# Designing a minibinder against a Shinella DnaA domain protein

The target was the chromosomal replication initiator DnaA C-terminal domain-containing protein from Shinella.

Target sequence: MITCRLITEAVAAAYSVPVLQLYSRRRDAGTVLPRHMAWTLASRLTTQSYSAIGRHMGGRDHATVMHGVAKIRAALETDAQIATNYQALVDAVTLLADAGQSAERLRQCFNDIDPLDVAERILSSAFRDVLPSMEEIRALCFGVTHYAAECQRLYAEHDGGDQAAPNTALTDL

Starting binder sequence: DKEIIEEIKKEEQNLNFLVFFYLVLEIAIEKMEKDKDKDKKKIKELKEKAKKVEKDIEAVLKMLKILFSEL

This is the structural model for those sequences.
């Protein structure tokens, strides 16, 4: 059975954000989009009303949930990447529910595999198609996210720490 | 340089989604192969989807390697 909890866990894993952050009042784009996605998936995949979704998924009223759903539905018409991601989440939540599995296994990606070693091995394999194991895939995801954050930090230091005020970052919840 | 970083961020989001979806497919396939009443057609369909996702992951990793080399 598809639940609000399963949807929240799947969205959290897919967007690499903590579940508690999806429930929070943070308004940055990296949190607002996944939060609205989770509400929209819940409205499609469960029998819950907007009021019930709001109560289960961060203590929001129905009007706030309805606004977030409308924004995702509009984005589905104009942004091919959002449409692709939405459909992948629909499929993933359905498959996890049918398998009777939580997204808990997907959050346990901690291991000692060096993601750069995995990438080099996969890209340099000359004698066969060697597919990454589930553990190696988890290591790649972690490593890419980590190196991306490091690149951002290094570029902020190089640019002298210029702080452009994000004028619109707090507008839509 | 800023354009390269934005492309890296976009490809990393895509990679995370692809890996997430691949892991879900593997979980579903594993569960269905242990079922007494196996739906062999559905299992084959999921395995074909997993192969497509694996190719997409390889493509994204190659793009990221190029983008990082341009920093």
């Amino acid at each position: 059975m598809i639940t609000c909890r399963l949807i929240t866990e799947a969205v959290a894993a897919a967007y690499s954000v903590p579940v508690l952050q999806l429930y929070s009042r943070r308004r940055d784009a990296g949190t607002v989009l996944p939060r609205h996605m989770a509400w929209t998936l819940a409205s499609r995949l469960t029998t819950q009303s907007y009021s019930a979704i709001g109560r289960h998924m961060g203590g929001r009223d129905h009007a706030t949930v309805m606004h977030g759903v409308a924004k995702i539905r509009a984005a589905l018409e104009t942004d091919a990447q959002i449409a692709t991601n939405y459909q992948a989440l629909v499929d993933a939540v359905t498959l996890l529910a049918d398998a009777g599995q939580s997204a808990e296994r997907l959050r346990q990606c901690f291991n000692d595999i060096d993601p750069l070693d995995v990438a080099e091995r996969i890209l340099s394999s000359a004698f066969r198609d060697v597919l990454p194991s589930m553990e190696e895939i988890r290591a790649l995801c972690f490593g890419v996210t980590h190196y991306a954050a490091e690149c951002q930090r290094l570029y902020a230091e190089h640019d002298g720490g210029d702080q452009a005020a994000p004028n619109t970052a707090l507008t839509d919840l | 340089d800023k354009e390269i970083i934005e492309e890296i961020k976009k490809e990393e989001q895509n990679l995370n989604f692809l890996v997430f979806f691949y892991l879900v497919l593997e979980i579903a396939i594993e569960k269905m192969e242990k079922d007494k009443d196996k739906d062999k057609k559905k299992i084959k369909e999921l395995k074909e989807k997993a192969k497509k996702v694996e190719k997409d992951i390889e493509a994204v990793l190659k793009m990221l390697k190029i983008l990082f080399s341009e920093l």

Every structure and binding effect described here was predicted by computer, not measured.

## Round 1: F20L and I27Q

Two substitutions in the binder's first helix, F20L and I27Q, were together predicted to impair binding. F20 had nestled among the target's A10, A13, A14, L89, A92 and L106, while the smaller leucine reached only A14, L106 and F110. I27 had rested against the target's L96, Q101 and L106, which the polar glutamine merely grazed. Either loss of nonpolar contact could have been responsible. The starting design remained the incumbent, the best design so far.

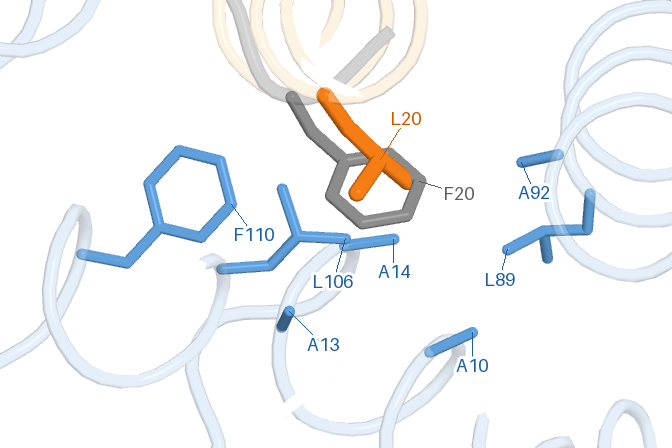
F20L, with the old side chain in gray, the new one in orange, and target residues including A10, A14, L89 and F110 in blue. Only one of the repeated predictions is pictured each time, with dashes for its possible hydrogen bonds; some don't hold up in repeat predictions, and the text doesn't count them.

## Round 2: Q13L and F20L

When F20L was paired with Q13L, also in the first helix, predicted binding was essentially unchanged. Leucine at position 13 lay against the target's Y15, as glutamine had, and leucine at position 20 touched just the target's A14 and F110. Perhaps the smaller side chain was tolerable there, or perhaps Q13L offset its cost. Neither was kept.

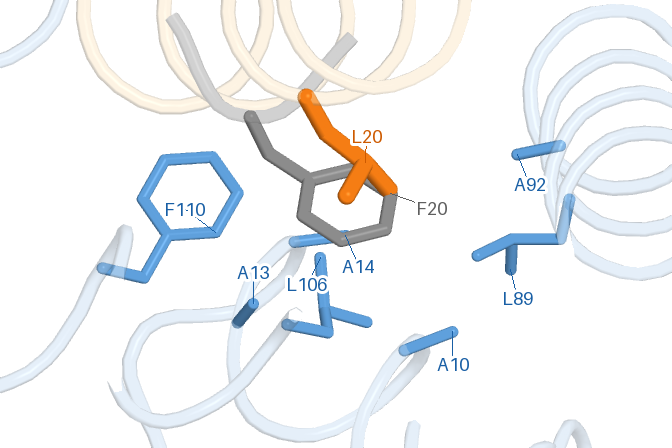
F20L among target residues A10, A13, A14, L89, A92, L106 and F110.

## Round 3: K31L

The predicted effect of K31L was negative, and the incumbent stayed. The first-helix lysine had leaned on the target's A99. With leucine, the binder shifted its pose, position 31 only brushed the target's Q101 and R105, and binder F20 lost target L89. A flexible, charged side chain may suit this end of the interface better than a branched, greasy one.

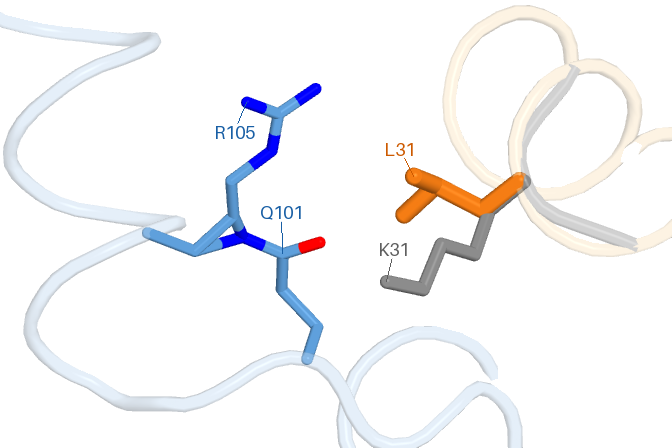
K31L near target Q101 and R105, with the old binder laid onto the new pose.

## Round 4: L23T and F68Y

Combining L23T in the first helix with F68Y in the second was predicted to improve binding, and both were carried forward. L23 had contacted the target's L106, whereas the smaller threonine skimmed C109 and F110. Tyrosine at position 68 made faint contact with target V144, where phenylalanine had no steady partner. Binder F20 and I27 also lost target L106, so the contacts offered no clear explanation for the gain.

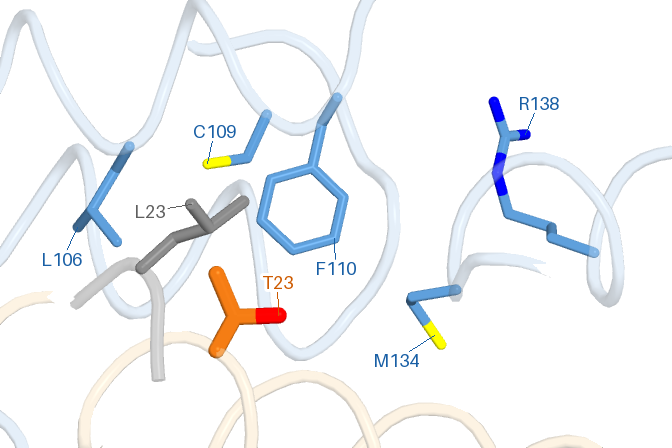
L23T beside target residues L106, C109, F110, M134 and R138.

## Round 5: Q13E

Q13E outperformed the incumbent in silico and was kept. Glutamine had been only loosely in touch with the target's Y15 and N85, but glutamate formed a hydrogen bond with N85. A carboxylate is a strong hydrogen-bond acceptor, which plausibly helped to seat the first helix. Elsewhere, binder F20 regained target L106, and I57 in the binder's second helix met target M134.

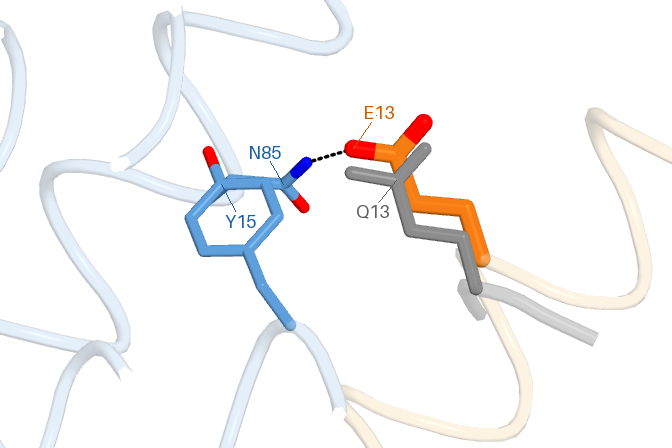
Q13E with the target's Y15 and N85.

## Round 6: V24I and E30A

With V24I and E30A in the first helix, predicted binding was reduced, and both were dropped. Isoleucine preserved valine's contacts with the target's A92, L95 and L96 and added F110. Alanine, short and uncharged, gave up the salt bridge to target R105, and the hydrogen bond from binder E13 to target N85 also disappeared. The missing charge pair was a likely cause, although crowding by isoleucine could not be excluded.

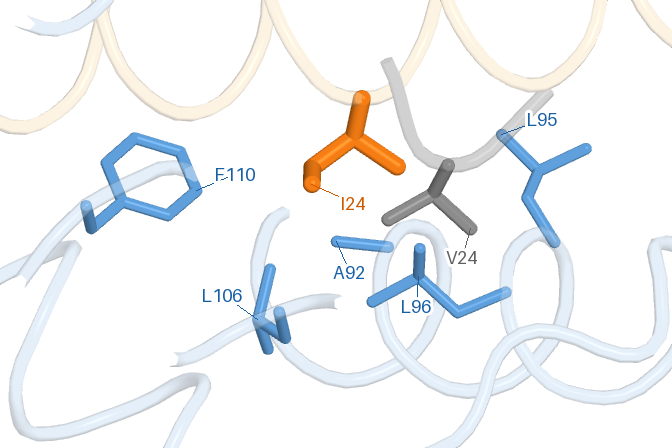
V24I among target residues A92, L95, L96, L106 and F110.

## Round 7: I27N and E30T

The design carrying I27N and E30T was predicted to bind worse and was set aside. I27 had fitted against the target's L96, Q101, R105 and C109, while asparagine hydrogen-bonded to Q101 and touched L106. Threonine at position 30 lost the salt bridge to target R105, and binder F20 slipped off target L89 and A92. New hydrogen bonds, including those from binder N16 to the target backbone, apparently did not repay these losses.

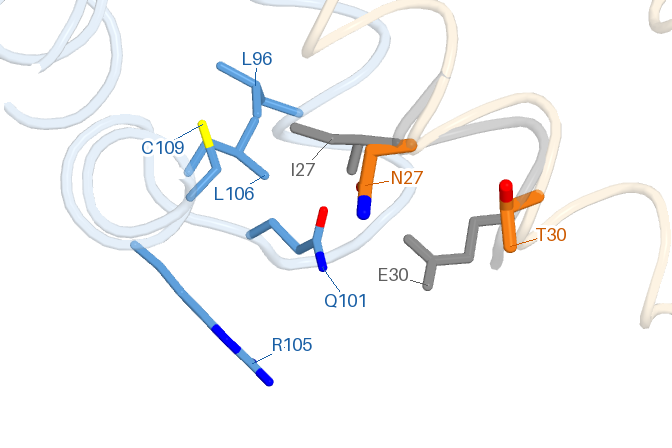
I27N and E30T near the target's L96, Q101, R105, L106 and C109.

## Round 8: N14R and L61I

For N14R in the first helix and L61I in the second, the predicted effect was positive, giving a new incumbent. N14 had lacked a steady partner. The longer arginine just reached the target's Q81, and binder K10 gained a backbone hydrogen bond with that same residue. Isoleucine at position 61 let go of target I137. Better polar contact around Q81 may explain the gain, but neither substitution was tested alone.

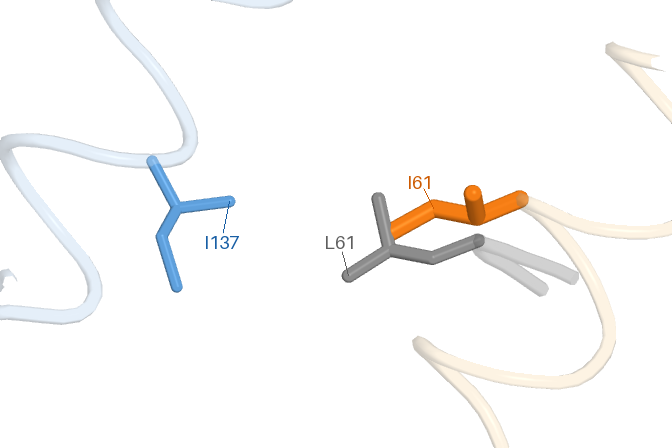
L61I and the target's I137.

## Round 9: N16A and F17H

The first-helix pair N16A and F17H underperformed in silico and was discarded. Position 16 touched the target only lightly before and after. F17 had covered the target's A14, Y15, N85 and L89, and histidine lost L89 while adding a hydrogen bond to N85. This partly nonpolar patch may prefer the larger, more hydrophobic ring, though N16A could also have contributed.

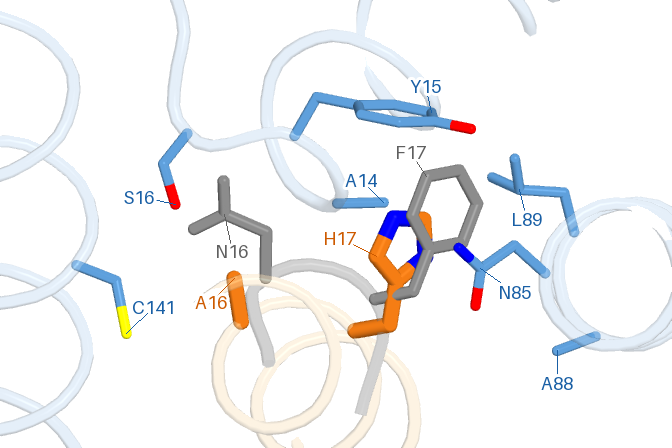
F17H and N16A with target residues including A14, Y15, S16, N85 and L89.

## Round 10: N16D and F20L

N16D together with F20L was predicted to impair binding, leaving the incumbent in place. Aspartate gained a hydrogen bond to the target's S16, a salt bridge with R138 and contact with F142. Leucine, however, lost the target's A10, A13, L89 and A92. Because F20L had been part of a neutral pair in round 2, it could not simply take the blame. Partly burying the aspartate's charge may have carried its own cost.

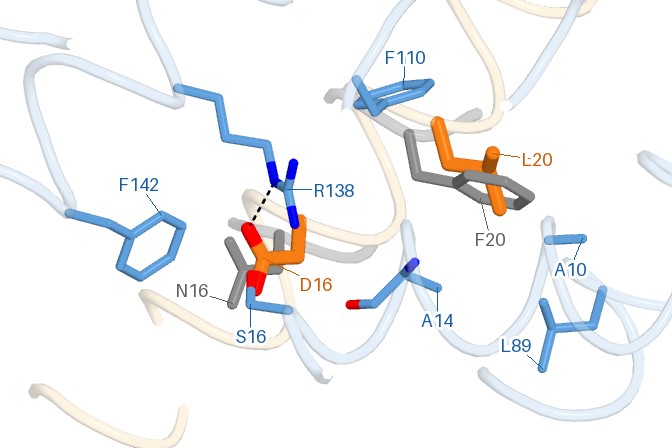
F20L and N16D with target residues including A10, S16, L89, R138 and F142.

## Round 11: V24M and I27Y

After V24M and I27Y, predicted binding was sharply reduced, and neither was retained. Valine had sat against the target's A92, L95 and L96, and isoleucine against L96, Q101, R105 and C109. The variant could not be placed reliably on the target, so its contacts were unknown. Bulkier side chains on successive helical turns may simply have failed to fit.

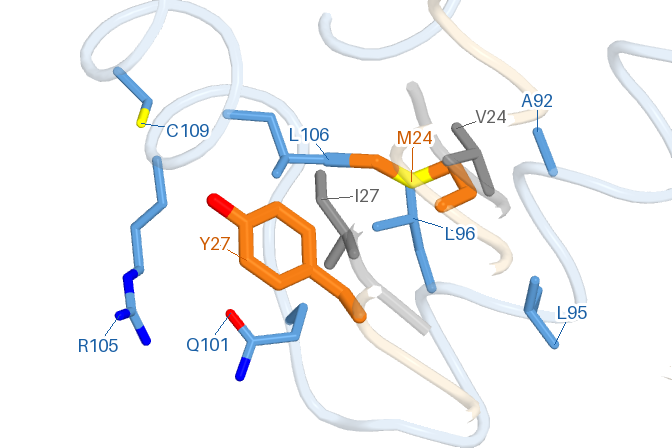
I27Y and V24M with target residues including A92, L95, L96, Q101 and R105.

## Round 12: L25F

L25F, in the first helix, was predicted to bind far worse and was rejected. Phenylalanine turned a glancing contact with the target's L95 into a fuller one, but binder L46, in the second helix, lost its own contact with L95. Binder K10 and F20 also lost target Q81 and L106, respectively. The large ring may have gained its place by disturbing the surrounding fit.

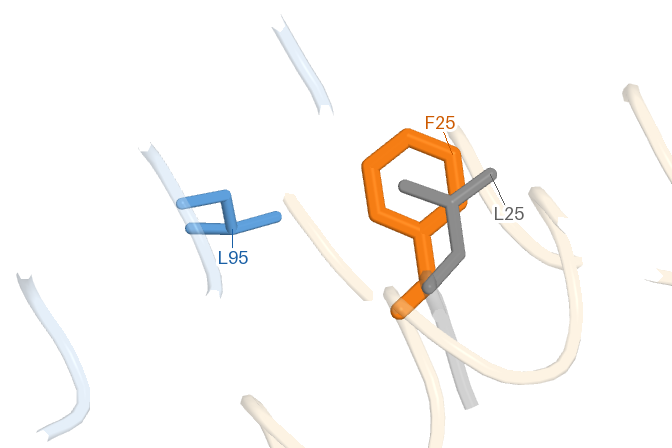
L25F next to the target's L95.

## Round 13: F21T

F21T left predicted binding about the same, so the incumbent stood. The first-helix ring had lain across the target's D91 and A92, whereas threonine scarcely reached A88, and binder V24 lost target L95. That such a large side chain could be replaced without clear effect suggested that its contacts contributed little overall.

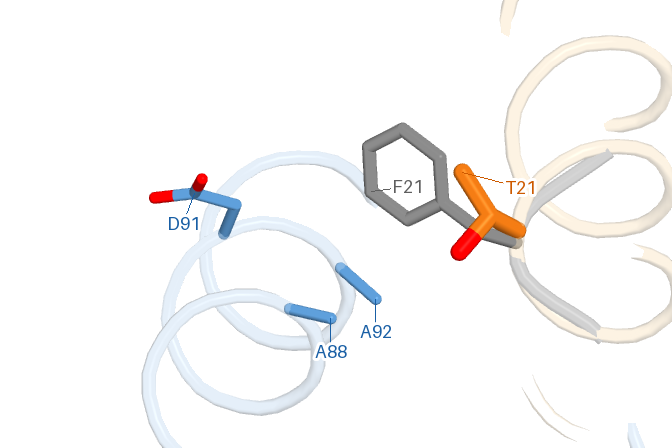
F21T near target residues A88, D91 and A92.

## Round 14: F17R and F20G

The predicted effect of F17R with F20G was strongly negative, and the pair was dropped. Between them, the phenylalanines had covered a largely nonpolar target surface that included A10, A14, Y15, L89 and F110. Without them, no dependable binding arrangement emerged. Arginine probably brought charge to an unsuitable spot, while glycine removed a side chain altogether and may have weakened the helix.

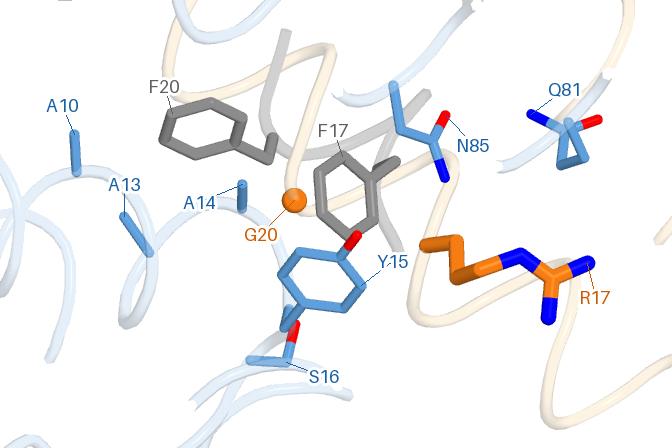
F20G and F17R with target residues including A10, A13, A14, Y15 and N85.

## Round 15: I27S

I27S underperformed the incumbent by a wide margin in silico and was not kept. Serine hydrogen-bonded to the target's Q101 but gave up isoleucine's contacts with L96, R105 and C109. Farther along the helix, binder K10 and E13 lost their hydrogen bonds to target Q81 and N85. As a lone substitution, this gave more direct evidence that a small polar group could not replace nonpolar bulk here.

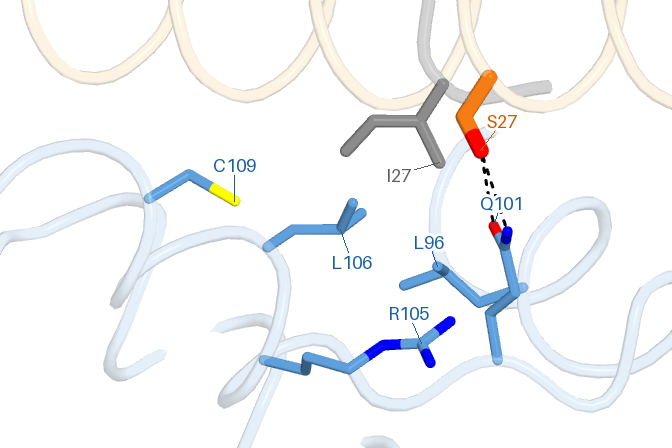
I27S among the target's L96, Q101, R105, L106 and C109.

## Round 16: L15Q and F20Y

L15Q and F20Y, both in the first helix, were predicted to impair binding severely, and the incumbent held. Glutamine lost leucine's contact with the target's C141. Tyrosine retained the target's A10, A13, A14 and L106 but lost L89, A92 and F110. Its hydroxyl may have been hard to accommodate in so nonpolar a pocket, though its effect could not be separated from that of L15Q.

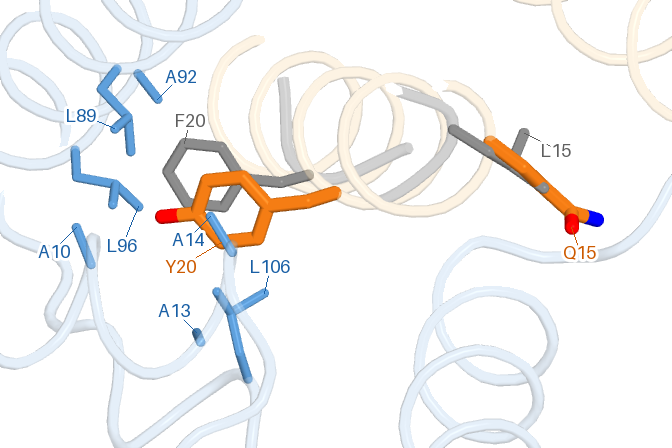
F20Y and L15Q with target residues including A10, A14, L89, A92 and L106.

## Round 17: I27Y

With I27Y alone, predicted binding was greatly reduced, and the substitution was discarded. Tyrosine hydrogen-bonded to the target's Q101 and lay against R105, but lost L96 and C109. The salt bridge from binder E30 to target R105 broke, and binder F20 lost target L89 and F110. The ring seemed too large for this site, and could by itself have accounted for the drop in round 11.

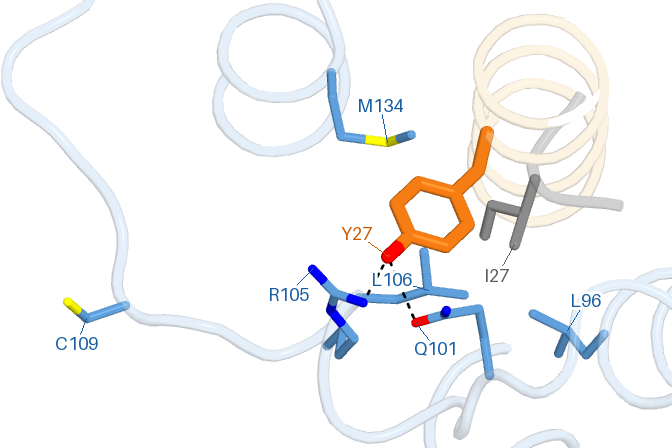
I27Y with target residues including L96, Q101, R105 and C109.

## The final design

The best design overall was the incumbent from round 8, carrying Q13E, N14R, L23T, L61I and F68Y. It was predicted to bind far better than the starting design, and its interface was modelled with confidence.

Final binder sequence: DKEIIEEIKKEEERLNFLVFFYTVLEIAIEKMEKDKDKDKKKIKELKEKAKKVEKDIEAVIKMLKILYSEL

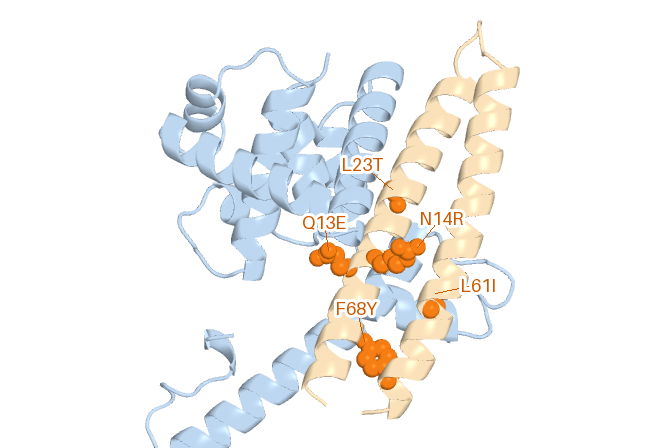
The whole final complex, with the target in pale blue, the binder in pale orange and the side chains that differ from the start as orange spheres.

## What this target wants from a binder

The predictions favored a first helix with a hydrophobic face built from F17, F20, V24 and I27, covering the target around A14, L89, A92, L96 and F110. The clearest preference was at binder position 27, for a medium-sized nonpolar side chain: serine and tyrosine each did much worse than isoleucine, despite hydrogen-bonding to target Q101. Phenylalanine at 17 and 20 and valine at 24 were the safest choices, though these were only changed in pairs, and leucine at 20 was tolerated once. Position 21 was more forgiving.

Around that face, the predictions favored glutamate at binder position 13, hydrogen-bonded to target N85, and probably glutamate at 30, paired with target R105. Binder T23 with Y68, and R14 with I61, helped as pairs. The changes to avoid were an aromatic ring at 25, leucine at 31, and trading the central nonpolar contacts for new hydrogen bonds.